Substitutions in a minibinder against a peptidase S24/S26 domain protein

The target is a Peptidase S24/S26A/S26B/S26C domain-containing protein from Chelatococcaceae.

Target sequence: MVLDPDMASEVVFVPLLEVIASAGPGIENSNPIAKDHLPFPRRWLEQLNLPVEFARFLDSRGDSMTETIKEDAICLSDIRWQRPRLDAIFVVVHNNDVRIKRIGRGMEGRVTLISDNPRYETETLTEPEARSLKIAGRVVWAGGRI

Starting binder sequence: EKTLDDMVYRILIFDGDDDDDDDPDEYMKKVPRKLIELLKNNPGYSLDDVLKALSPYMFSEQFEMYKKYLIEFYKNQ

Predicted structure:
Amino acid sequence: MVLDPDMASEVVFVPLLEVIASAGPGIENSNPIAKDHLPFPRRWLEQLNLPVEFARFLDSRGDSMTETIKEDAICLSDIRWQRPRLDAIFVVVHNNDVRIKRIGRGMEGRVTLISDNPRYETETLTEPEARSLKIAGRVVWAGGRI
Amino acid sequence: EKTLDDMVYRILIFDGDDDDDDDPDEYMKKVPRKLIELLKNNPGYSLDDVLKALSPYMFSEQFEMYKKYLIEFYKNQ
């Protein structure tokens, strides 16, 4: 059966990123590598105001954002967002560690990483830590088993 | 002591404005606009100096988004 072209246009394929190990100092800031592409409704991206070229999926790991994002959820991020903003959730990368956190401003304007799971303490970053932190995007949707 | 790197970093992390604009297209332009303002206020630096100071803080795809706007706005000043 030949696929109807109109049906194909209703679905877009979004890269699913794998965790990327940085090879250490002197390595360029290369983009995360996609391990797969997942289908997603075009209309849902439009409702999120998220052009497909900026959309990236990432598997959630751990439970630090429970109950906002369930363990093993898949997260959809918008890579246009790369600086902190209050009450937003970000994909952050530091020392080859990919985490999903809120980013806040602590005392004296220091960067904080905030877990929605109350079992985790807020991390206050030193300035060197904050300078080495990269923001890969803002999480705008998450899906997973309840 | 305001090195170029420090001024660029402050724009990236803390820009002094409580910025609640939810339009991602305008959001992408805010850093380039502030970097142009930085260049105007600091005529000893070139656009290339700013680009070199900026690139270590982000992934290359995101850097290219900012570079595109920065070049565009630099031409229009």

Every structure and binding outcome here is computed rather than measured.

Trial 1 puts F14→L, F59→L and Y66→M into the binder, and predicted affinity is flat relative to the template, our best design so far, which for now is the starting sequence. In a binder loop, leucine 59 keeps phenylalanine's contacts with target N29, K134 and A136 but no longer reaches P32 or V93. The other two new side chains only graze target R105 and Q82, where the old rings rested. New contacts from binder G16 and D17 may compensate. The template stays.

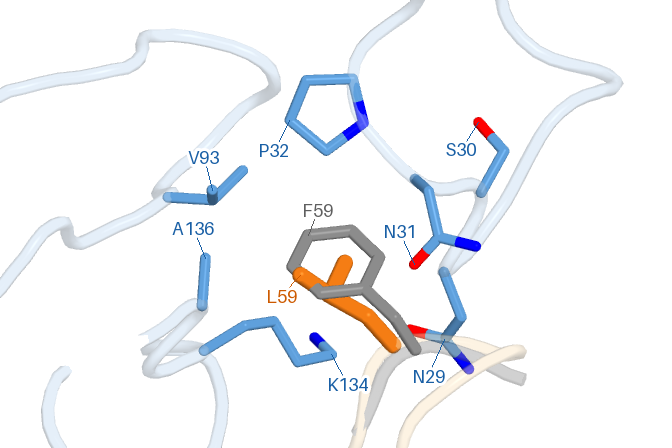
F59→L beside target N29, P32, V93, K134 and A136, with the old side chain gray, the new one orange and target residues blue. Throughout, dashed lines are the polar contacts of just the one model drawn; the description keeps to bonds found in a majority of the models.

In trial 2, the Y66→K change is predicted to be neutral for binding. Tyrosine in the binder's fourth helix lies against target Q82, and lysine hydrogen-bonds to that glutamine instead. One interaction seems as good as the other, and we keep the template.

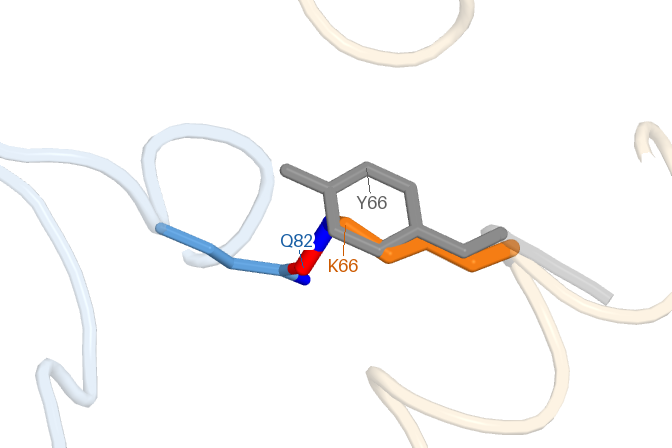
Y66→K beside target Q82.

If we introduce M28→D, in trial 3, what we see in the model is looser binding. Methionine in the second helix rests against target R80, while aspartate hardly reaches it. An acid beside an arginine sounds attractive, but no salt bridge forms, probably because the side chain is too short. We discard it.

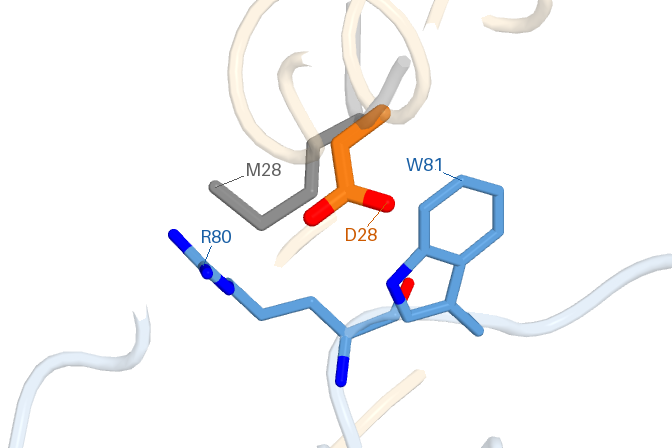
M28→D beside target R80 and W81.

Trial 4 makes three changes to the binder: D5→N, P24→H and Y57→R. The predicted outcome is a steep decline. Binder residue 5 loses its salt bridge to target R131, and residue 57, whose ring lay against R131, keeps just a hydrogen bond to its backbone, with like charges now close together. Histidine 24 hydrogen-bonds to target R80 but gives up proline's contact with W81, and binder D25 loses its salt bridge to R80. Either site could be responsible, and nothing is kept.

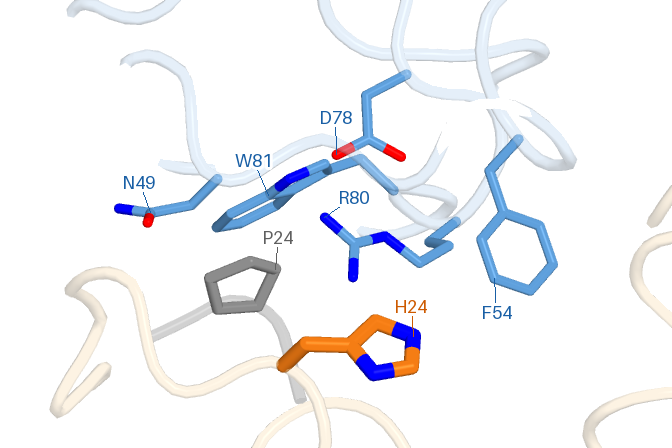
P24→H beside target R80 and W81.

In the presence of I11→L, F59→L and S60→N, trial 5, predicted binding appears unaffected. Binder residue 11 is marginal to target R83 either way, and leucine 59 again covers less of the target. Asparagine 60 loses serine's side-chain hydrogen bond to target N31, but the binder's main chain still bonds to N29 and N31, which may be what matters here. The template is unchanged.

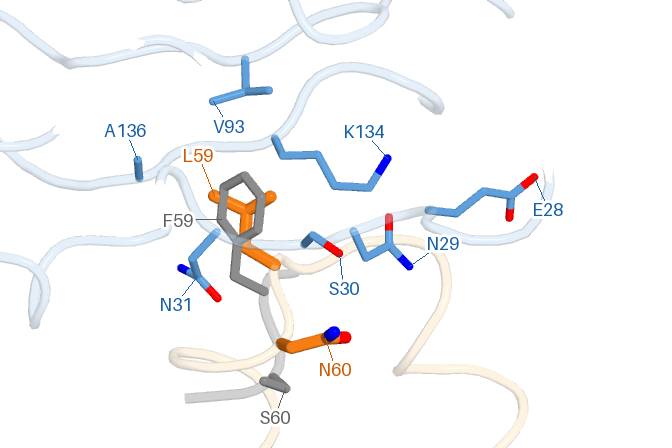
F59→L and S60→N beside target N29, N31, K134 and A136.

Trial 6 carries I11→D, P24→V and Y57→E, and predicted affinity is sharply down. Aspartate 11 makes no lasting contact. Valine 24 still meets target R80 and W81, yet the salt bridge from binder D25 to R80 disappears again. Glutamate 57 only skims target R131 and K134, despite their opposite charge. Both steep declines so far alter binder positions 24 and 57, though neither separates them. We drop the set.

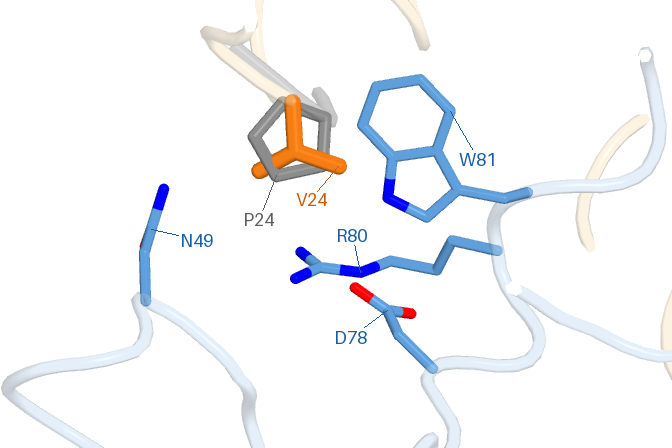
P24→V beside target R80 and W81.

In trial 7, the L12→Y change is predicted to hurt binding. Leucine in the first helix only brushes target R83 and P84, whereas tyrosine lies against R83 and hydrogen-bonds to the backbone of Q82. Meanwhile binder Y9 loses touch with target A130. The contacts do not clearly explain the decline, and leucine stays.

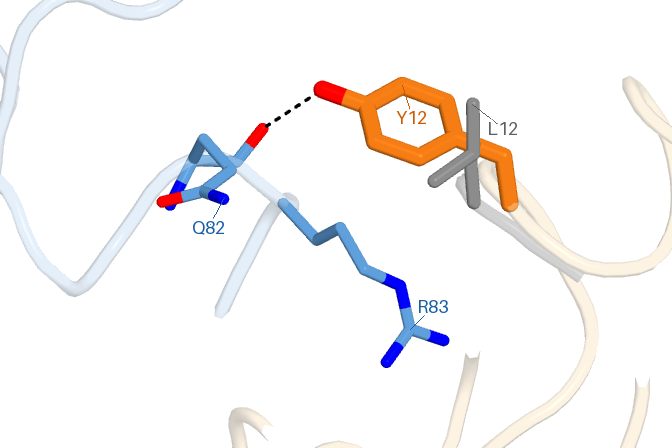
L12→Y beside target Q82 and R83.

If we introduce Y57→W, in trial 8, we see looser predicted binding. Tyrosine in the third helix both leans on target R131 and hydrogen-bonds to it, and tryptophan preserves only the leaning. This substitution comes alone, so it suggests that tyrosine's pairing of ring and hydroxyl matters. We retain Y57.

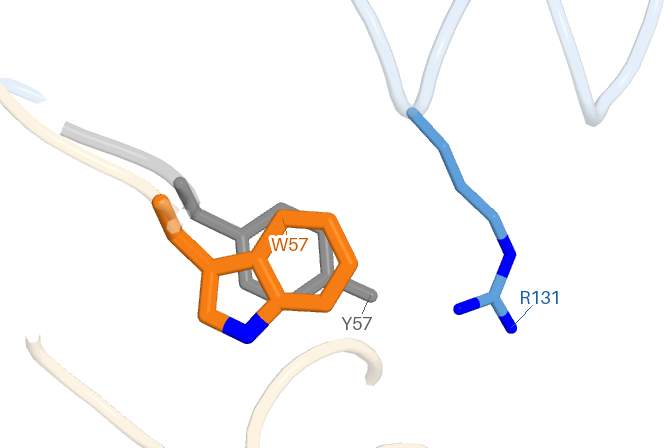
Y57→W beside target R131.

Trial 9 changes the binder by I13→N, D20→E and M65→V, and the computed outcome is a decline. Isoleucine 13 sits against target P84 and V111, and methionine 65 against F54 and I79. Polar asparagine and short valine largely give up these hydrophobic contacts. Glutamate 20 gains a salt bridge to target R85, apparently too little to make up for them, so the template stands.

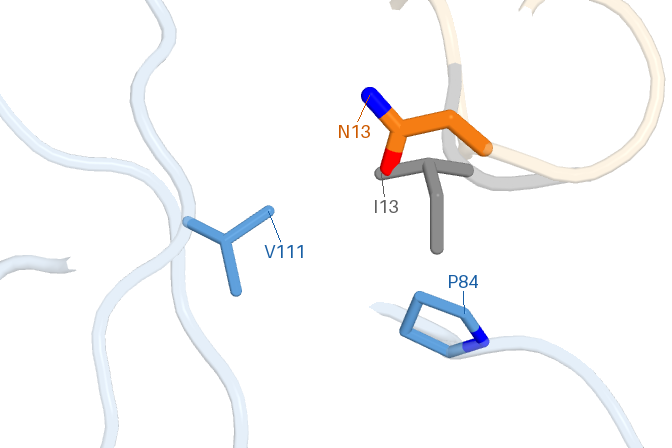
I13→N beside target P84 and V111.

With D5→N, D15→V and D20→E present, in trial 10, modelled binding appears unaffected. Asparagine 5 trades a salt bridge for a hydrogen bond to target R131, valine 15 settles against R83, and glutamate 20 this time only grazes R85. So D5→N can be tolerated, which points toward the other substitutions in trial 4. None is carried forward.

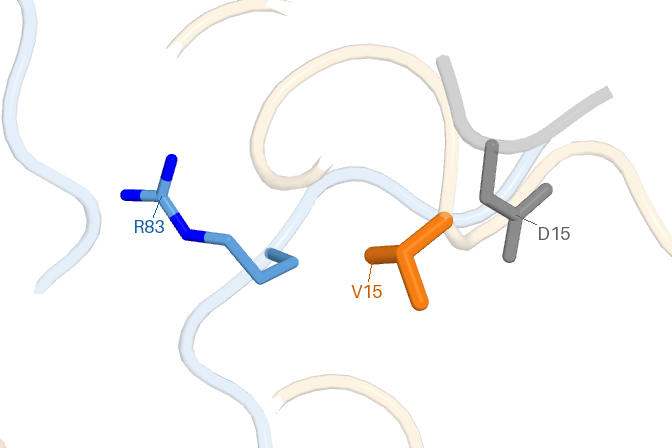
D15→V beside target R83.

Trial 11 carries Y27→E, and predicted affinity is up. Tyrosine in the second helix lies against target W81 and R83 and hydrogen-bonds to the R83 backbone. Glutamate keeps the W81 contact and forms a salt bridge with R83. Unlike aspartate 28, this acid reaches its arginine, which probably explains the gain. This design becomes the template.

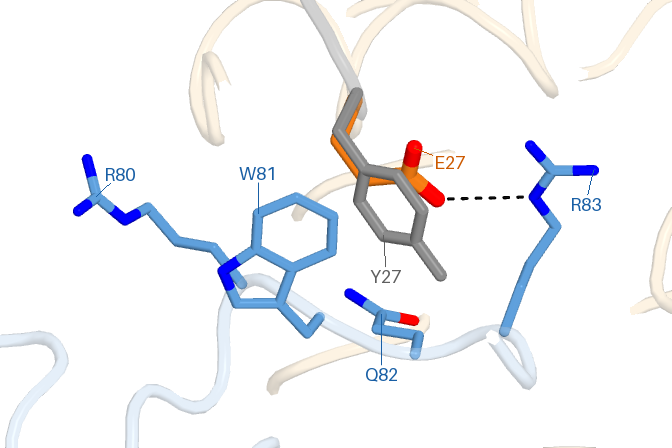
Y27→E beside target W81 and R83.

In trial 12, the F59→S change is predicted to hurt binding. Phenylalanine spans target N29, P32, V93, K134 and A136, while serine merely brushes N29 and S30. Leucine was tolerated here alongside other substitutions, so the site seems to need some hydrophobic bulk. F59 stays.

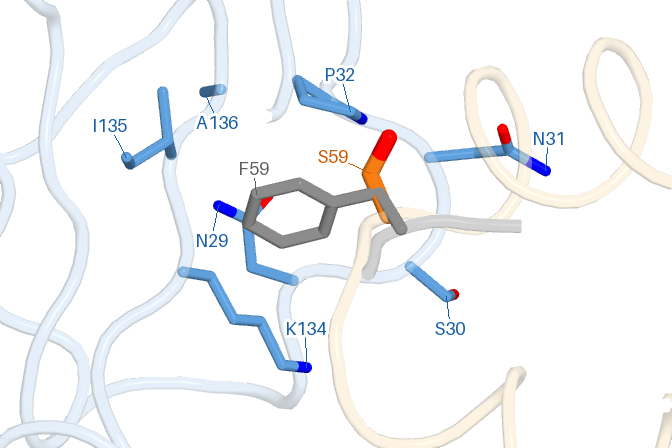
F59→S beside target N29, S30, P32, K134 and A136.

If we introduce I13→W, S60→V and Q62→A, in trial 13, the model gives us tighter binding. Tryptophan 13 keeps isoleucine's contacts with target P84 and V111, extends to I103, L133 and I135, and hydrogen-bonds through its main chain to R105. Valine 60 preserves the main-chain bonds to target N29 and N31. Alanine 62 still touches target Q82 but gives up glutamine's hydrogen bonds, including those to the backbone of I79, I135 and A136. Fuller coverage of a hydrophobic patch is a plausible reason for the gain, though tryptophan is never tested alone. All three join E27 in the template.

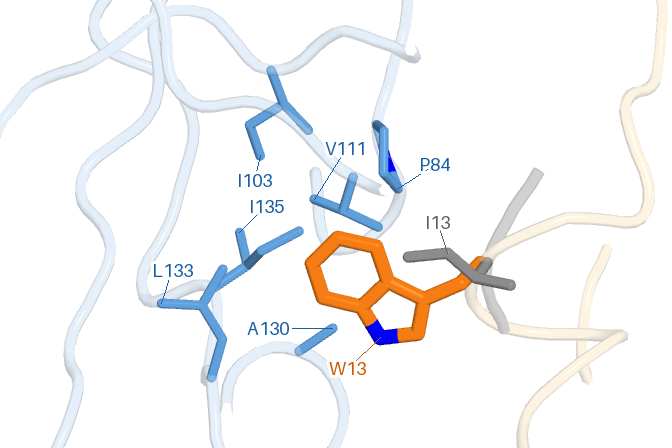
I13→W among target P84, I103, V111, L133 and I135.

Trial 14 makes one change to the binder, D22→H, and the predicted outcome is no change. The loop aspartate forms a salt bridge with target R85, while histidine only skirts W81, R85 and D87. That bridge seems dispensable, perhaps because it is exposed to water. We keep the template.

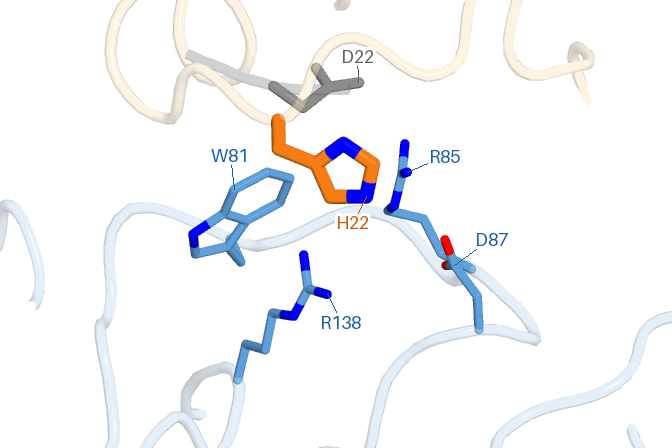
D22→H beside target W81, R85 and D87.

In the presence of Y9→F, M58→E and F59→Y, trial 15, predicted binding appears greatly diminished. Phenylalanine 9 stays against target R131 and adds A130, and binder residue 58 remains peripheral. Tyrosine 59 leaves target N29, P32 and V93, shifting toward Q82 and hydrogen-bonding to the I135 backbone. Binder D5 also loses its salt bridge to R131. The hydroxyl may draw the ring out of place, but we cannot isolate that, and the set is dropped.

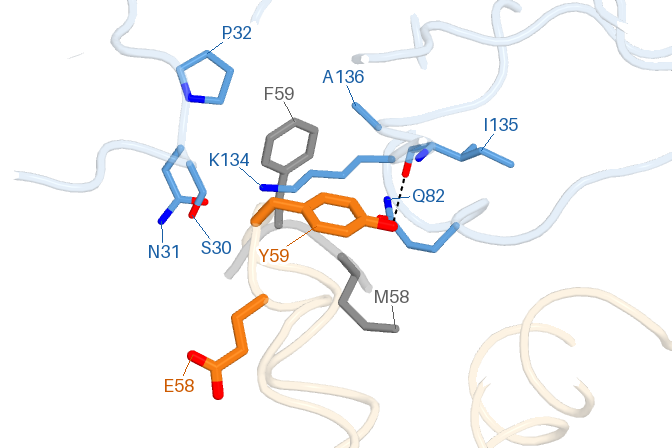
F59→Y and M58→E beside target S30, Q82, K134, I135 and A136.

Trial 16 carries Y9→F, S55→E and A62→P, and predicted affinity is flat. Phenylalanine 9 adds target E127 and A130 to the R131 contact. Glutamate 55 keeps serine's main-chain bond to target N29, and proline 62 touches Q82 as alanine does. Y9→F therefore looks unlikely to explain the previous decline on its own. The template stands.

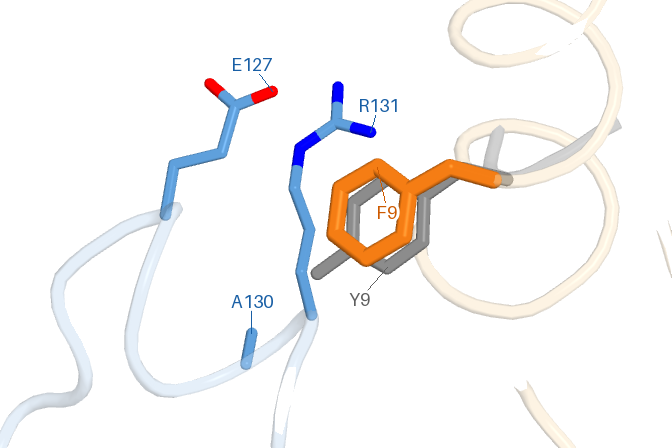
Y9→F beside target E127, A130 and R131.

In trial 17, the D19→F change is predicted to be neutral for binding. This loop residue loses its main-chain hydrogen bond to target R85, and the new ring finds no lasting partner. A new salt bridge from binder D18 to target R105 may offset the loss. We keep D19.

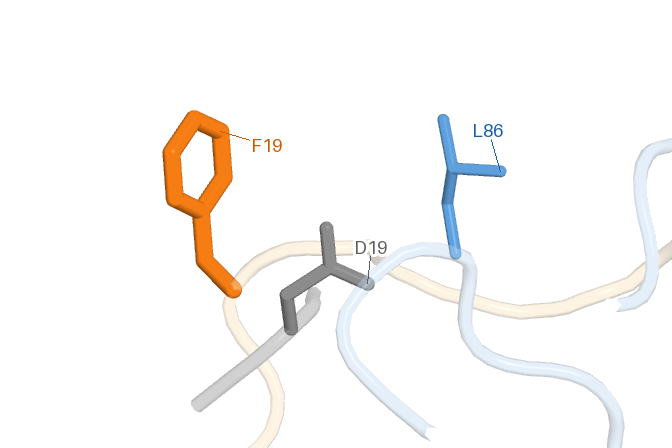
D19→F near target L86.

If we introduce L12→I, D17→S and M28→F, in trial 18, we see looser predicted binding. Binder residue 12 stays marginal, residue 17 stays clear of the target, and phenylalanine 28 meets target R80 as methionine does. Farther away, binder S55 loses its bond to target N29, and binder F59 loses V93 and K134. The binder may sit slightly differently, but we cannot say which substitution causes that. None is kept.

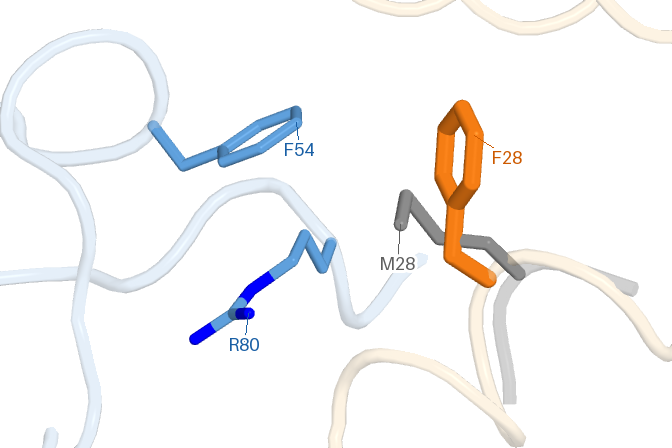
M28→F beside target F54 and R80.

The best design overall comes from trial 13 and carries I13→W, Y27→E, S60→V and Q62→A. It is predicted to bind better than the starting design, with a confidently modelled interface.

Final binder sequence: EKTLDDMVYRILWFDGDDDDDDDPDEEMKKVPRKLIELLKNNPGYSLDDVLKALSPYMFVEAFEMYKKYLIEFYKNQ

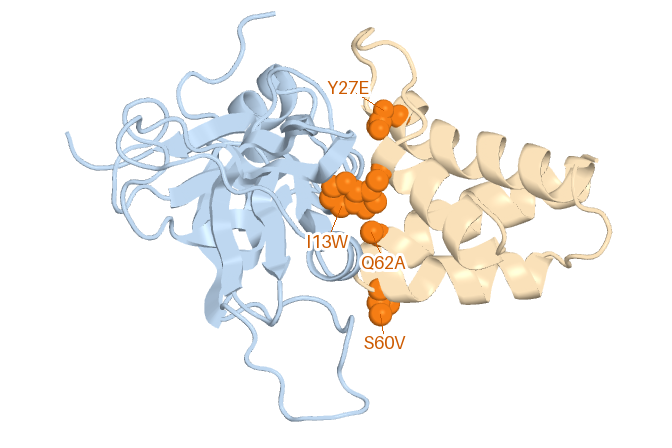
The final complex, with the target pale blue, the binder pale orange and the side chains that differ from the start as orange spheres.

So what does this target want? The predictions favor a large hydrophobic side chain at binder position 13, against target P84, I103, V111, L133 and I135, and phenylalanine at 59, with leucine apparently tolerated. Around the target's arginines, they favor glutamate at 27 for R83, methionine at 28 for R80, and tyrosine at 57 for R131. With less direct evidence, they favor keeping binder P24 and D25 by target R80, and binder M65 against target F54 and I79. Binder positions 55 and 60 hold the target's N29 loop mainly through the main chain and, like 19, 22, 62 and 66, seem more forgiving.

The predictions argue against serine at 59, tryptophan at 57, tyrosine at 12 and aspartate at 28, and more tentatively against tyrosine at 59, a charge at 57, or shrinking 13 and 65. They favor adding an acid where it can reach a target arginine while preserving the hydrophobic contact already there.